# Tuning a nanobody against an HPt domain

A histidine stands on the helical face of our target, an HPt domain-containing protein from a Planctomycetota bacterium. Domains of this family typically use a histidine to relay phosphoryl groups.

Target sequence: MGEDNRNPQEPIGSELVREDASFADIVVQFVEGLDGRLARMEEAMRAGDFEALRVAAHQLKGTGAGYGYPVLTERARELEQFAKSRTLDECANALAELKETCERVVVDANQ

Starting nanobody: QVQLVESGGGLVQPGGRLRLSCAASGFTSFLESIQWYRQSPGTERELVAAIFFLGGEVDYGDSVKGRFTISRDNAKTTVYLEMNSLKPEDTATYYCSADIFAPDYWGRGTQVTVSS

Computed backbone of the complex, before any changes:
Amino acid sequence: MGEDNRNPQEPIGSELVREDASFADIVVQFVEGLDGRLARMEEAMRAGDFEALRVAAHQLKGTGAGYGYPVLTERARELEQFAKSRTLDECANALAELKETCERVVVDANQ
Amino acid sequence: QVQLVESGGGLVQPGGRLRLSCAASGFTSFLESIQWYRQSPGTERELVAAIFFLGGEVDYGDSVKGRFTISRDNAKTTVYLEMNSLKPEDTATYYCSADIFAPDYWGRGTQVTVSS
């Protein structure tokens, strides 16, 4: 019954699936893996391990746009840059934005 | 079982060349990327090169751009790192890593030594 539950953040669908639905299965696997990627980044943050954080961000930067999520590549690029500079507060903010973006990701926004 | 086997390391003189191979097997899910990292004792590991299979992008660490080239064979089961103009600073253990949606997989590493 919550009216606030009826007005979620606009979902972000895959541009790849939108153009060619035959990619849906592989994009599902990518989307299902996002929680694991976020967990690795959060553990790196807790440990102060900027190298591990940079590696994880680099991997998502390299794959996001290919699965049809250019916004994920953009968020990961920002996090990677802050991890390279070892600026903890900026990394925390960038990771929070990446998490919020990941929560909006769906395979097909129109289906 | 996922396996990554590096080969091709060795001792080479400055200015020399080496080609590393990463043979990947045992994947039951889509392999997203193969990456090369290196590490010397007392240092953090450093990204050397990456190849991302969906979209076909490649990326290089700043210290190796223009000298190293990453590629894959036609079967897409082996990834190569061509290393040219090697410097003593390139001395390290080189590891390949495979990214499959969440957990990373790492090889055991191959030693590259560039001795002046």

All structures and changes in binding here come from computation, not experiment. Residues are numbered sequentially along each chain, not by an antibody scheme. Each step alters the nanobody and is compared with the reference, the best design so far.

## Phe52→Leu

The binder's Phe52, in CDR2, rests on the target's Gly62 and Thr63. Is leucine likely to reinforce the interaction?

No, predicted binding falls sharply, and no reliable pose emerges. Glycine leaves a helix surface exposed, and a flat ring probably covers it better than a branched side chain.

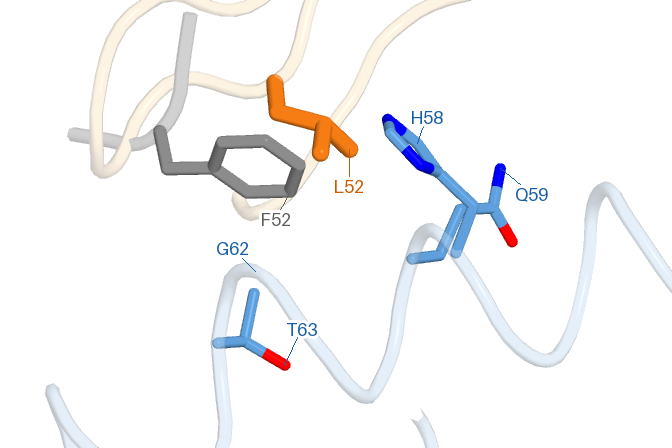
Phe52→Leu near target His58, Gln59, Gly62 and Thr63, with the old side chain gray, the new one orange and target residues blue. Only one of the repeated predictions is pictured each time, with dashes for its possible hydrogen bonds; only those that persist from model to model count as bonds in the text.

## Phe52→Tyr

Tyrosine adds a hydroxyl to that same ring over the target's Gly62 and Thr63. Should it be avoided?

Not necessarily; it is predicted to be neutral. Tyr52 keeps both contacts and hydrogen-bonds to the target's His58. The ring seems to matter more than the extra bond.

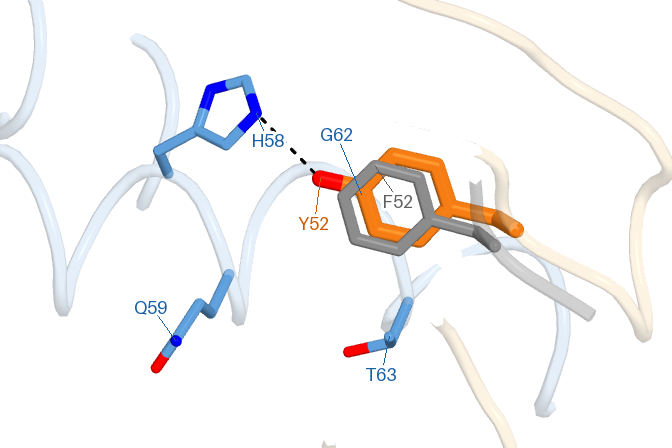
Phe52→Tyr beside target His58, Gln59, Gly62 and Thr63.

## Gln35→Thr

Gln35, in CDR1, only grazes the target's His58 and Gln59. With threonine there, would you expect a stronger or weaker binder?

Neither; the prediction is comparable. Thr35 still brushes Gln59, while binder Asp59 now lies near the like-charged target Glu80. There was apparently little contact to lose.

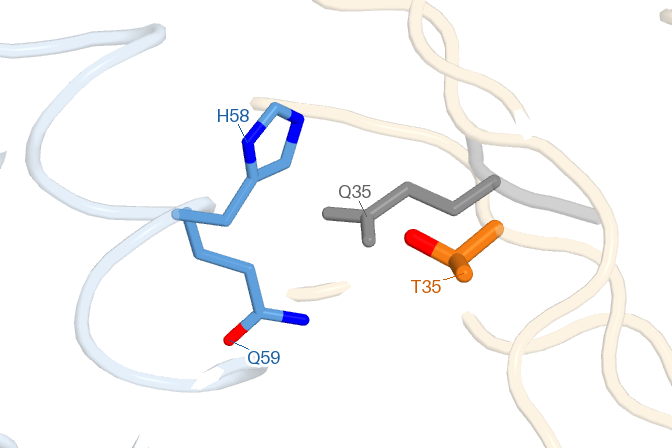
Gln35→Thr with target His58 and Gln59.

## Pro103→Val

Pro103, in CDR3, has no lasting contact with the target. Does valine leave binding unchanged?

No, predicted binding goes up, and this becomes the reference. Val103 makes no lasting contact either, but binder Ala102 now packs against target Gly33 and Arg37, and binder Glu32 hydrogen-bonds to target Tyr67. Removing proline's backbone constraint may let the loop settle more closely.

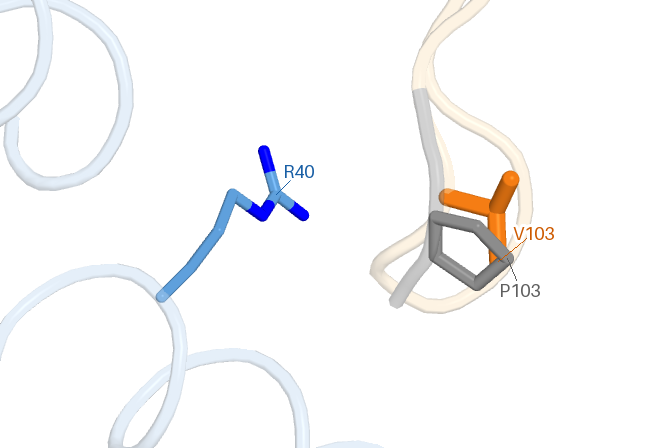
Pro103→Val near target Arg40.

## Leu54→Ile

Leu54, in CDR2, lies against the target's Gly66 and Tyr67. Does isoleucine tend to improve or spoil binding?

It seems to do neither in the model. Ile54 keeps both contacts and reaches target Leu16, suggesting that either hydrophobic shape suits this patch.

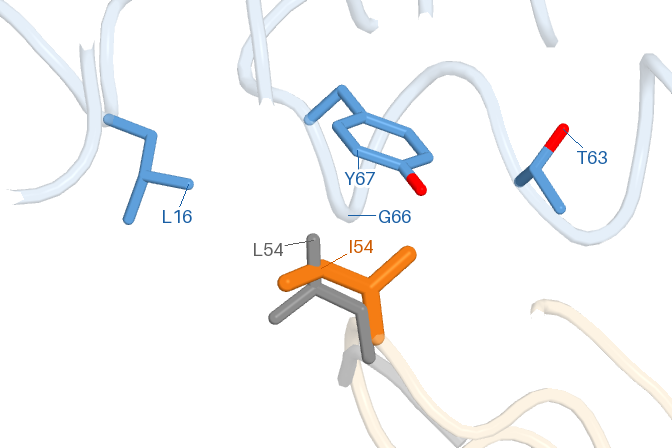
Leu54→Ile among target Leu16, Thr63, Gly66 and Tyr67.

## Ala50→Val

Ala50, in CDR2, just brushes the target's His58. Can you order the valine variant without worrying about losing binding?

No, predicted binding drops steeply, and the complex cannot be placed with confidence. Alanine's light contact may reflect a tight space with no room for branching.

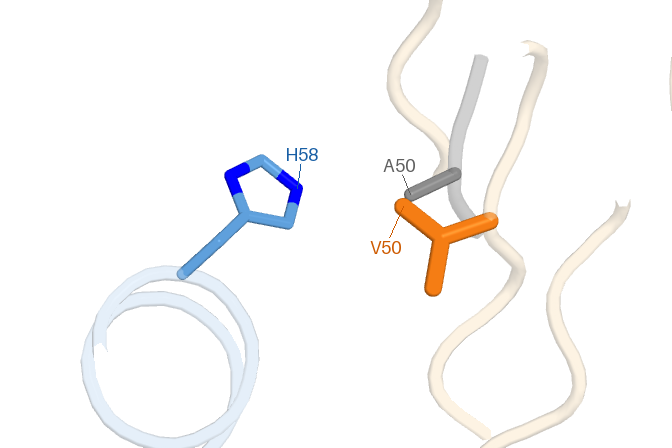
Ala50→Val next to target His58.

## Ala50→Arg

Arginine offers a long, flexible, charged chain where alanine skims the target's His58. Is it likely to reinforce the interaction?

No, it likely undermines it severely. Without a dependable pose the cause is uncertain, but crowding would explain both this and valine.

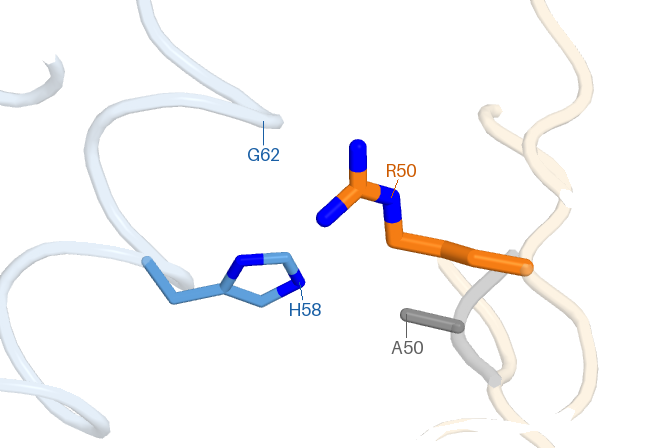
Ala50→Arg with target His58 and Gly62.

## Phe30→Leu + Phe52→Leu + Phe101→Trp

In the reference, Phe30 of CDR1 touches target Tyr67; Phe52 covers target His58, Gly62 and Thr63; and Phe101 of CDR3 meets target Gln29, Phe30 and Tyr67. Should changing the first two to leucine and the third to tryptophan be avoided?

Yes, predicted binding falls greatly, with no trustworthy pose. Leu52 did as much alone and could account for it, so we learn little about its companions.

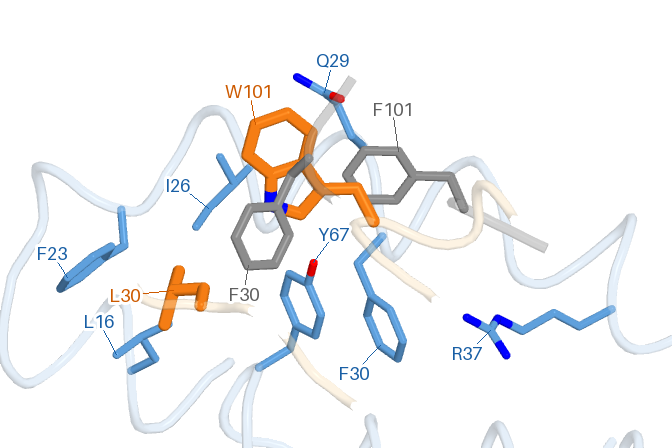
Phe101→Trp and Phe30→Leu with target Leu16, Phe23, Ile26, Gln29, Phe30, Arg37 and Tyr67.

## Ser29→Tyr + Phe30→Glu + Asp104→Thr

In CDR1, Ser29 grazes target Gln29 and Phe30 leans on target Tyr67; in CDR3, Asp104 forms a salt bridge with target Arg40. Would tyrosine, glutamate and threonine, respectively, make a stronger or weaker binder?

Much weaker, by prediction. Tyr29 still only grazes, Glu30 finds no steady partner, and Thr104 hydrogen-bonds to target Arg40 and Gln59. Lost aromatic packing and lost charge pairing are both plausible causes.

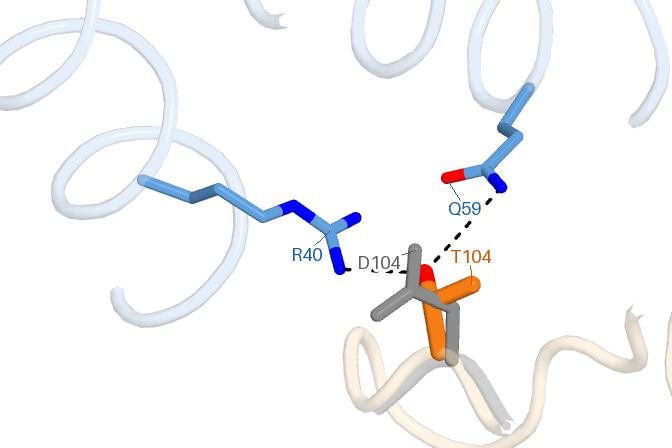
Asp104→Thr with target Arg40 and Gln59.

## Asp59→Glu + Phe101→Met + Ala102→Val

Asp59, in CDR2, hydrogen-bonds to target His58 and pairs with target Lys61. Phe101 contacts target Gln29, Phe30 and Tyr67, while Ala102 sits on target Gly33 and Arg37, its backbone bonded to Arg40. Do glutamate, methionine and valine in these places leave binding unchanged?

No, computed binding goes far down. Glu59 keeps both interactions but nears the negative target Glu80. Met101 loses the target's two aromatic rings, and Val102 stops packing on Arg37. Any of these could contribute.

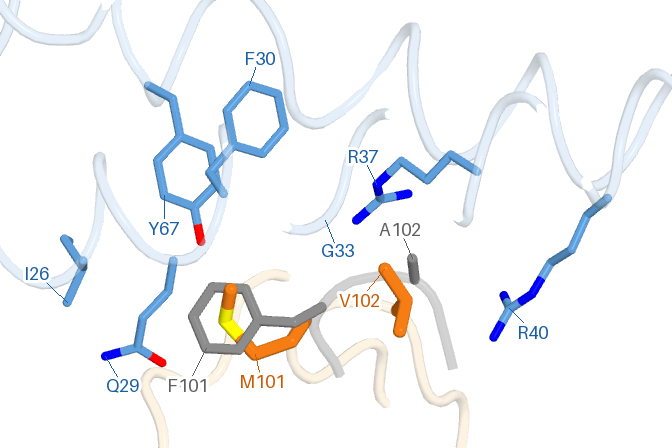
Phe101→Met and Ala102→Val with target Ile26, Gln29, Phe30, Gly33, Arg37, Arg40 and Tyr67.

## Asp59→Ser

Here serine alone replaces the aspartate that engages target His58 and Lys61. Does that tend to improve or spoil binding?

It tends to spoil it in the prediction. Ser59 scarcely reaches His58 and loses both the hydrogen bond and the salt bridge, probably because it is short and uncharged. A new bond from binder Asp104 to target Gln59 does not make up the difference.

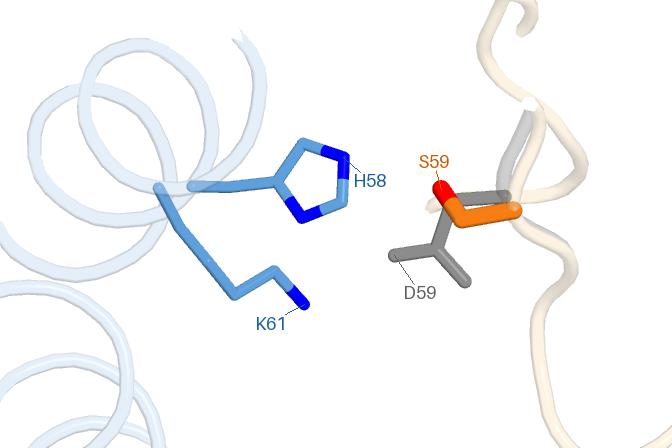
Asp59→Ser beside target His58 and Lys61.

## Ala50→Tyr

Tyrosine puts a ring where alanine lightly meets the target's His58. Can you order it without fear of losing binding?

No, a large drop is predicted, and no convincing pose appears. Histidine can stack with aromatic rings, but this position seems to lack the room.

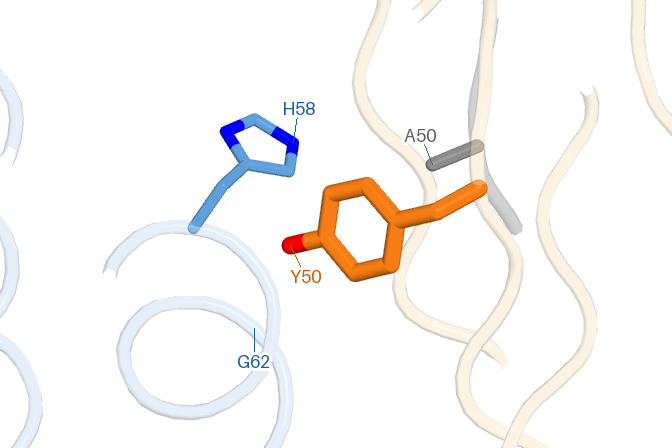
Ala50→Tyr with target His58 and Gly62.

## Ala50→Pro

Proline is a more compact replacement for the alanine beside target His58. Is it likely to reinforce the interaction?

No, it likely weakens it greatly, again without a reliable pose. Proline is still larger than alanine, and it removes a backbone hydrogen-bond donor, which may disturb the strand.

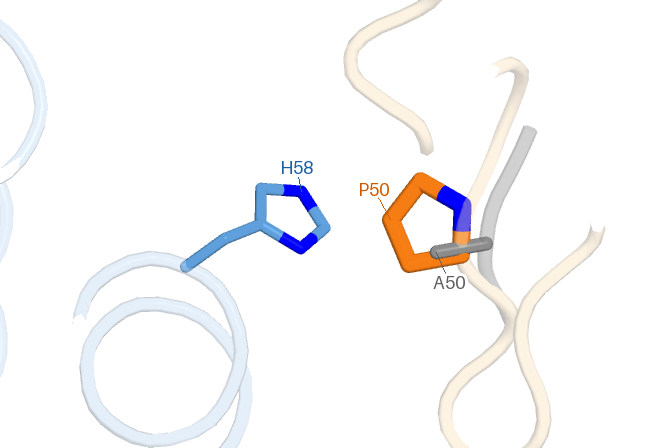
Ala50→Pro near target His58, with the variant laid onto the earlier design's pose.

## Phe30→Tyr

The binder's Phe30 rests against the target's Tyr67. Should tyrosine be avoided here?

Not necessarily; the computed effect is neutral. Tyr30 makes only glancing contact with Tyr67, so close packing between these rings may be dispensable.

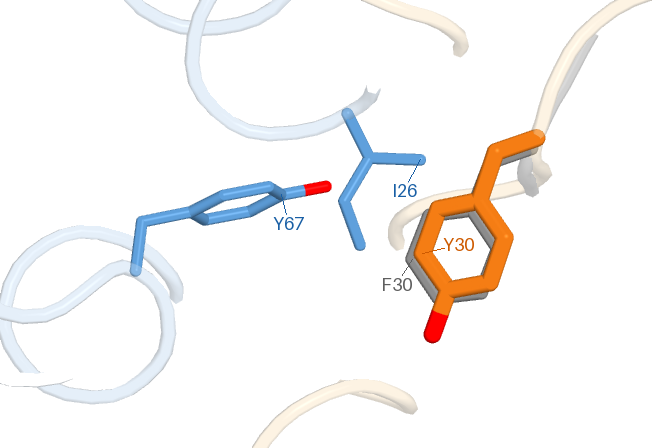
Phe30→Tyr with target Ile26 and Tyr67.

## Phe52→Tyr + Phe101→Asn + Asp104→His

Phe52 covers target His58, Gly62 and Thr63; Phe101 contacts target Gln29, Phe30 and Tyr67; Asp104 pairs with target Arg40. With tyrosine, asparagine and histidine in their places, would you expect stronger or weaker binding?

Weaker, the model says. Tyr52 again bonds to His58, Asn101 barely reaches Gln29, and His104 trades the salt bridge for a hydrogen bond and packing with target Gln59. Since Tyr52 was neutral alone, suspicion falls on the CDR3 pair.

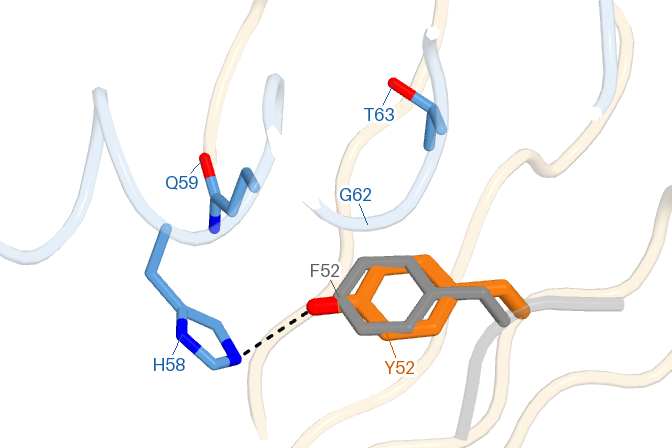
Phe52→Tyr with target His58, Gln59, Gly62 and Thr63.

## Ala102→Gly

Ala102 presses on target Gly33 and Arg37, and its backbone hydrogen-bonds to target Arg40. Does removing its methyl group leave binding unchanged?

No, predicted binding rises greatly, and the reference now carries Gly102 alongside Val103. The backbone bond survives while the packing disappears, so contacts do not explain the gain. Glycine may relieve crowding or allow a more comfortable turn.

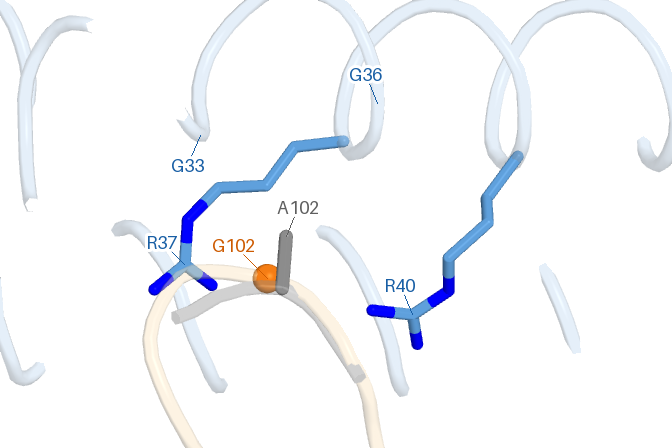
Ala102→Gly facing target Gly33, Gly36, Arg37 and Arg40.

## Glu57→Tyr

Glu57, in CDR2, hardly touches the target's Gly62. Does tyrosine tend to improve or spoil binding?

Neither, as modelled. Tyr57 packs on Gly62, and binder Phe52 gains contact with target Gln59, but this extra coverage appears to add little.

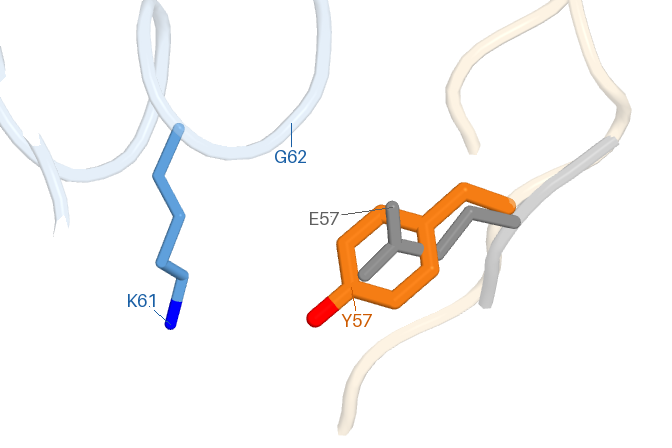
Glu57→Tyr near target Lys61 and Gly62.

## Ser29→Lys + Phe52→Trp + Asp104→Asn

Ser29 brushes target Gln29, Phe52 lies over target His58, Gly62 and Thr63, and Asp104 pairs with target Arg40. Can you order lysine, tryptophan and asparagine at these positions without worry?

No, binding is predicted to drop a long way. Lys29 remains at the margin, Trp52 keeps the old ring's contacts, and Asn104 exchanges the salt bridge for a hydrogen bond to target Gln59. This step alone cannot assign the blame.

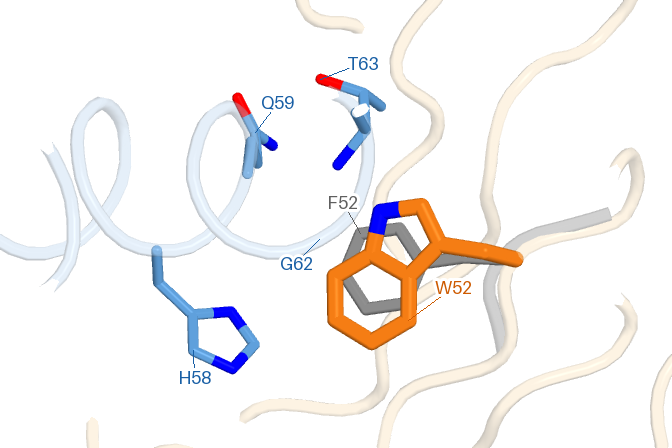
Phe52→Trp over target His58, Gln59, Gly62 and Thr63.

## Glu32→Asp + Phe52→Trp + Asp104→Asn

Glu32, in CDR1, forms a salt bridge with target Arg37, touches Thr63, and both packs against and hydrogen-bonds to Tyr67. Phe52 and Asp104 begin as in the previous step. Is shortening Glu32 to aspartate, together with Trp52 and Asn104, likely to reinforce the interaction?

Yes, it is likely reinforced, and this becomes the reference. Asp32 keeps Arg37 and Tyr67 but releases Thr63. Trp52 retains its packing and now hydrogen-bonds to target Thr63 and the backbone of Gln59. Asn104 packs on target Arg40 and bonds to Gln59, while binder Asp59 loses its salt bridge to target Lys61.

Trp52 and Asn104 also appeared in the previous step, so the reversal lies in adding Asp32, leaving out Lys29, or both. Perhaps the shorter acid makes room for tryptophan at Thr63, though no substitution here is tested alone.

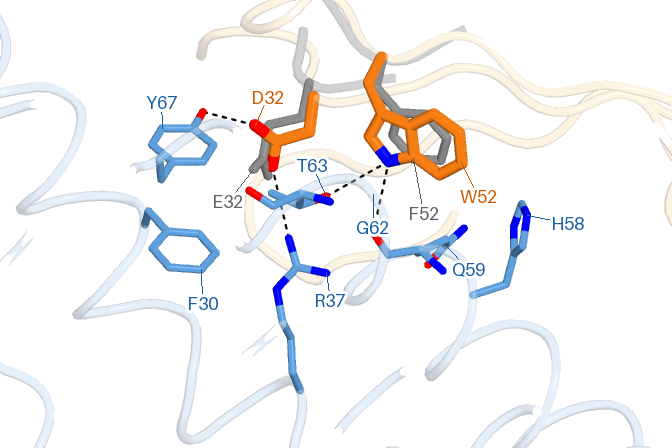
Phe52→Trp and Glu32→Asp with target Phe30, Arg37, His58, Gln59, Gly62, Thr63 and Tyr67.

## The resulting design

The best design overall carries Glu32→Asp + Phe52→Trp + Ala102→Gly + Pro103→Val + Asp104→Asn. It is predicted to bind far better than the start, with a confidently modelled interface.

Final nanobody: QVQLVESGGGLVQPGGRLRLSCAASGFTSFLDSIQWYRQSPGTERELVAAIWFLGGEVDYGDSVKGRFTISRDNAKTTVYLEMNSLKPEDTATYYCSADIFGVNYWGRGTQVTVSS

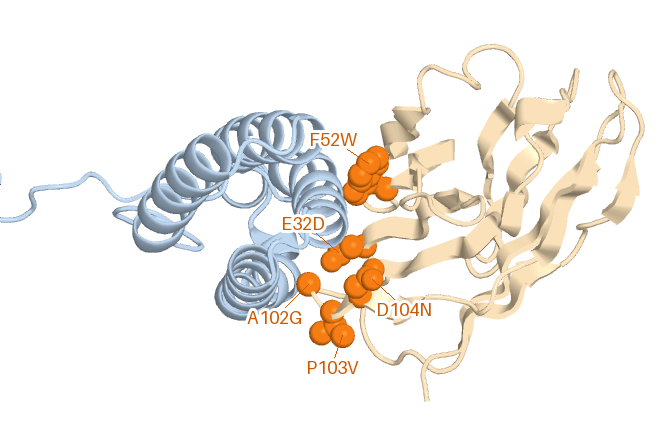
The whole final complex, with the target pale blue, the binder pale orange and side chains that differ from the start as orange spheres.

## What this target wants

The predictions favor an aromatic ring at binder position 52, over target His58, Gly62 and Thr63: phenylalanine or tyrosine, or tryptophan in the right company. Nearby, they favor alanine at 50, aspartate at 59 to bond with His58, and leucine or isoleucine at 54 against target Gly66 and Tyr67.

Binder Phe101 covers the target's Ile26, Gln29, Phe30 and Tyr67 and seems worth keeping, although it was only replaced in combinations. Acids at binder positions 32 and 99 pair with target Arg37. Glycine at 102 and valine at 103 are favored, apparently for the loop shape they permit, and position 104 can give up its salt bridge in at least one combination. The untested framework adds packing on target Val55 and salt bridges from binder Glu44 to target Arg54 and Arg86.

The predictions argue against anything larger than alanine at binder position 50, leucine at 52 and serine at 59. They also caution against counting on added contacts, since the largest modelled gain from a single substitution comes from taking a methyl group away.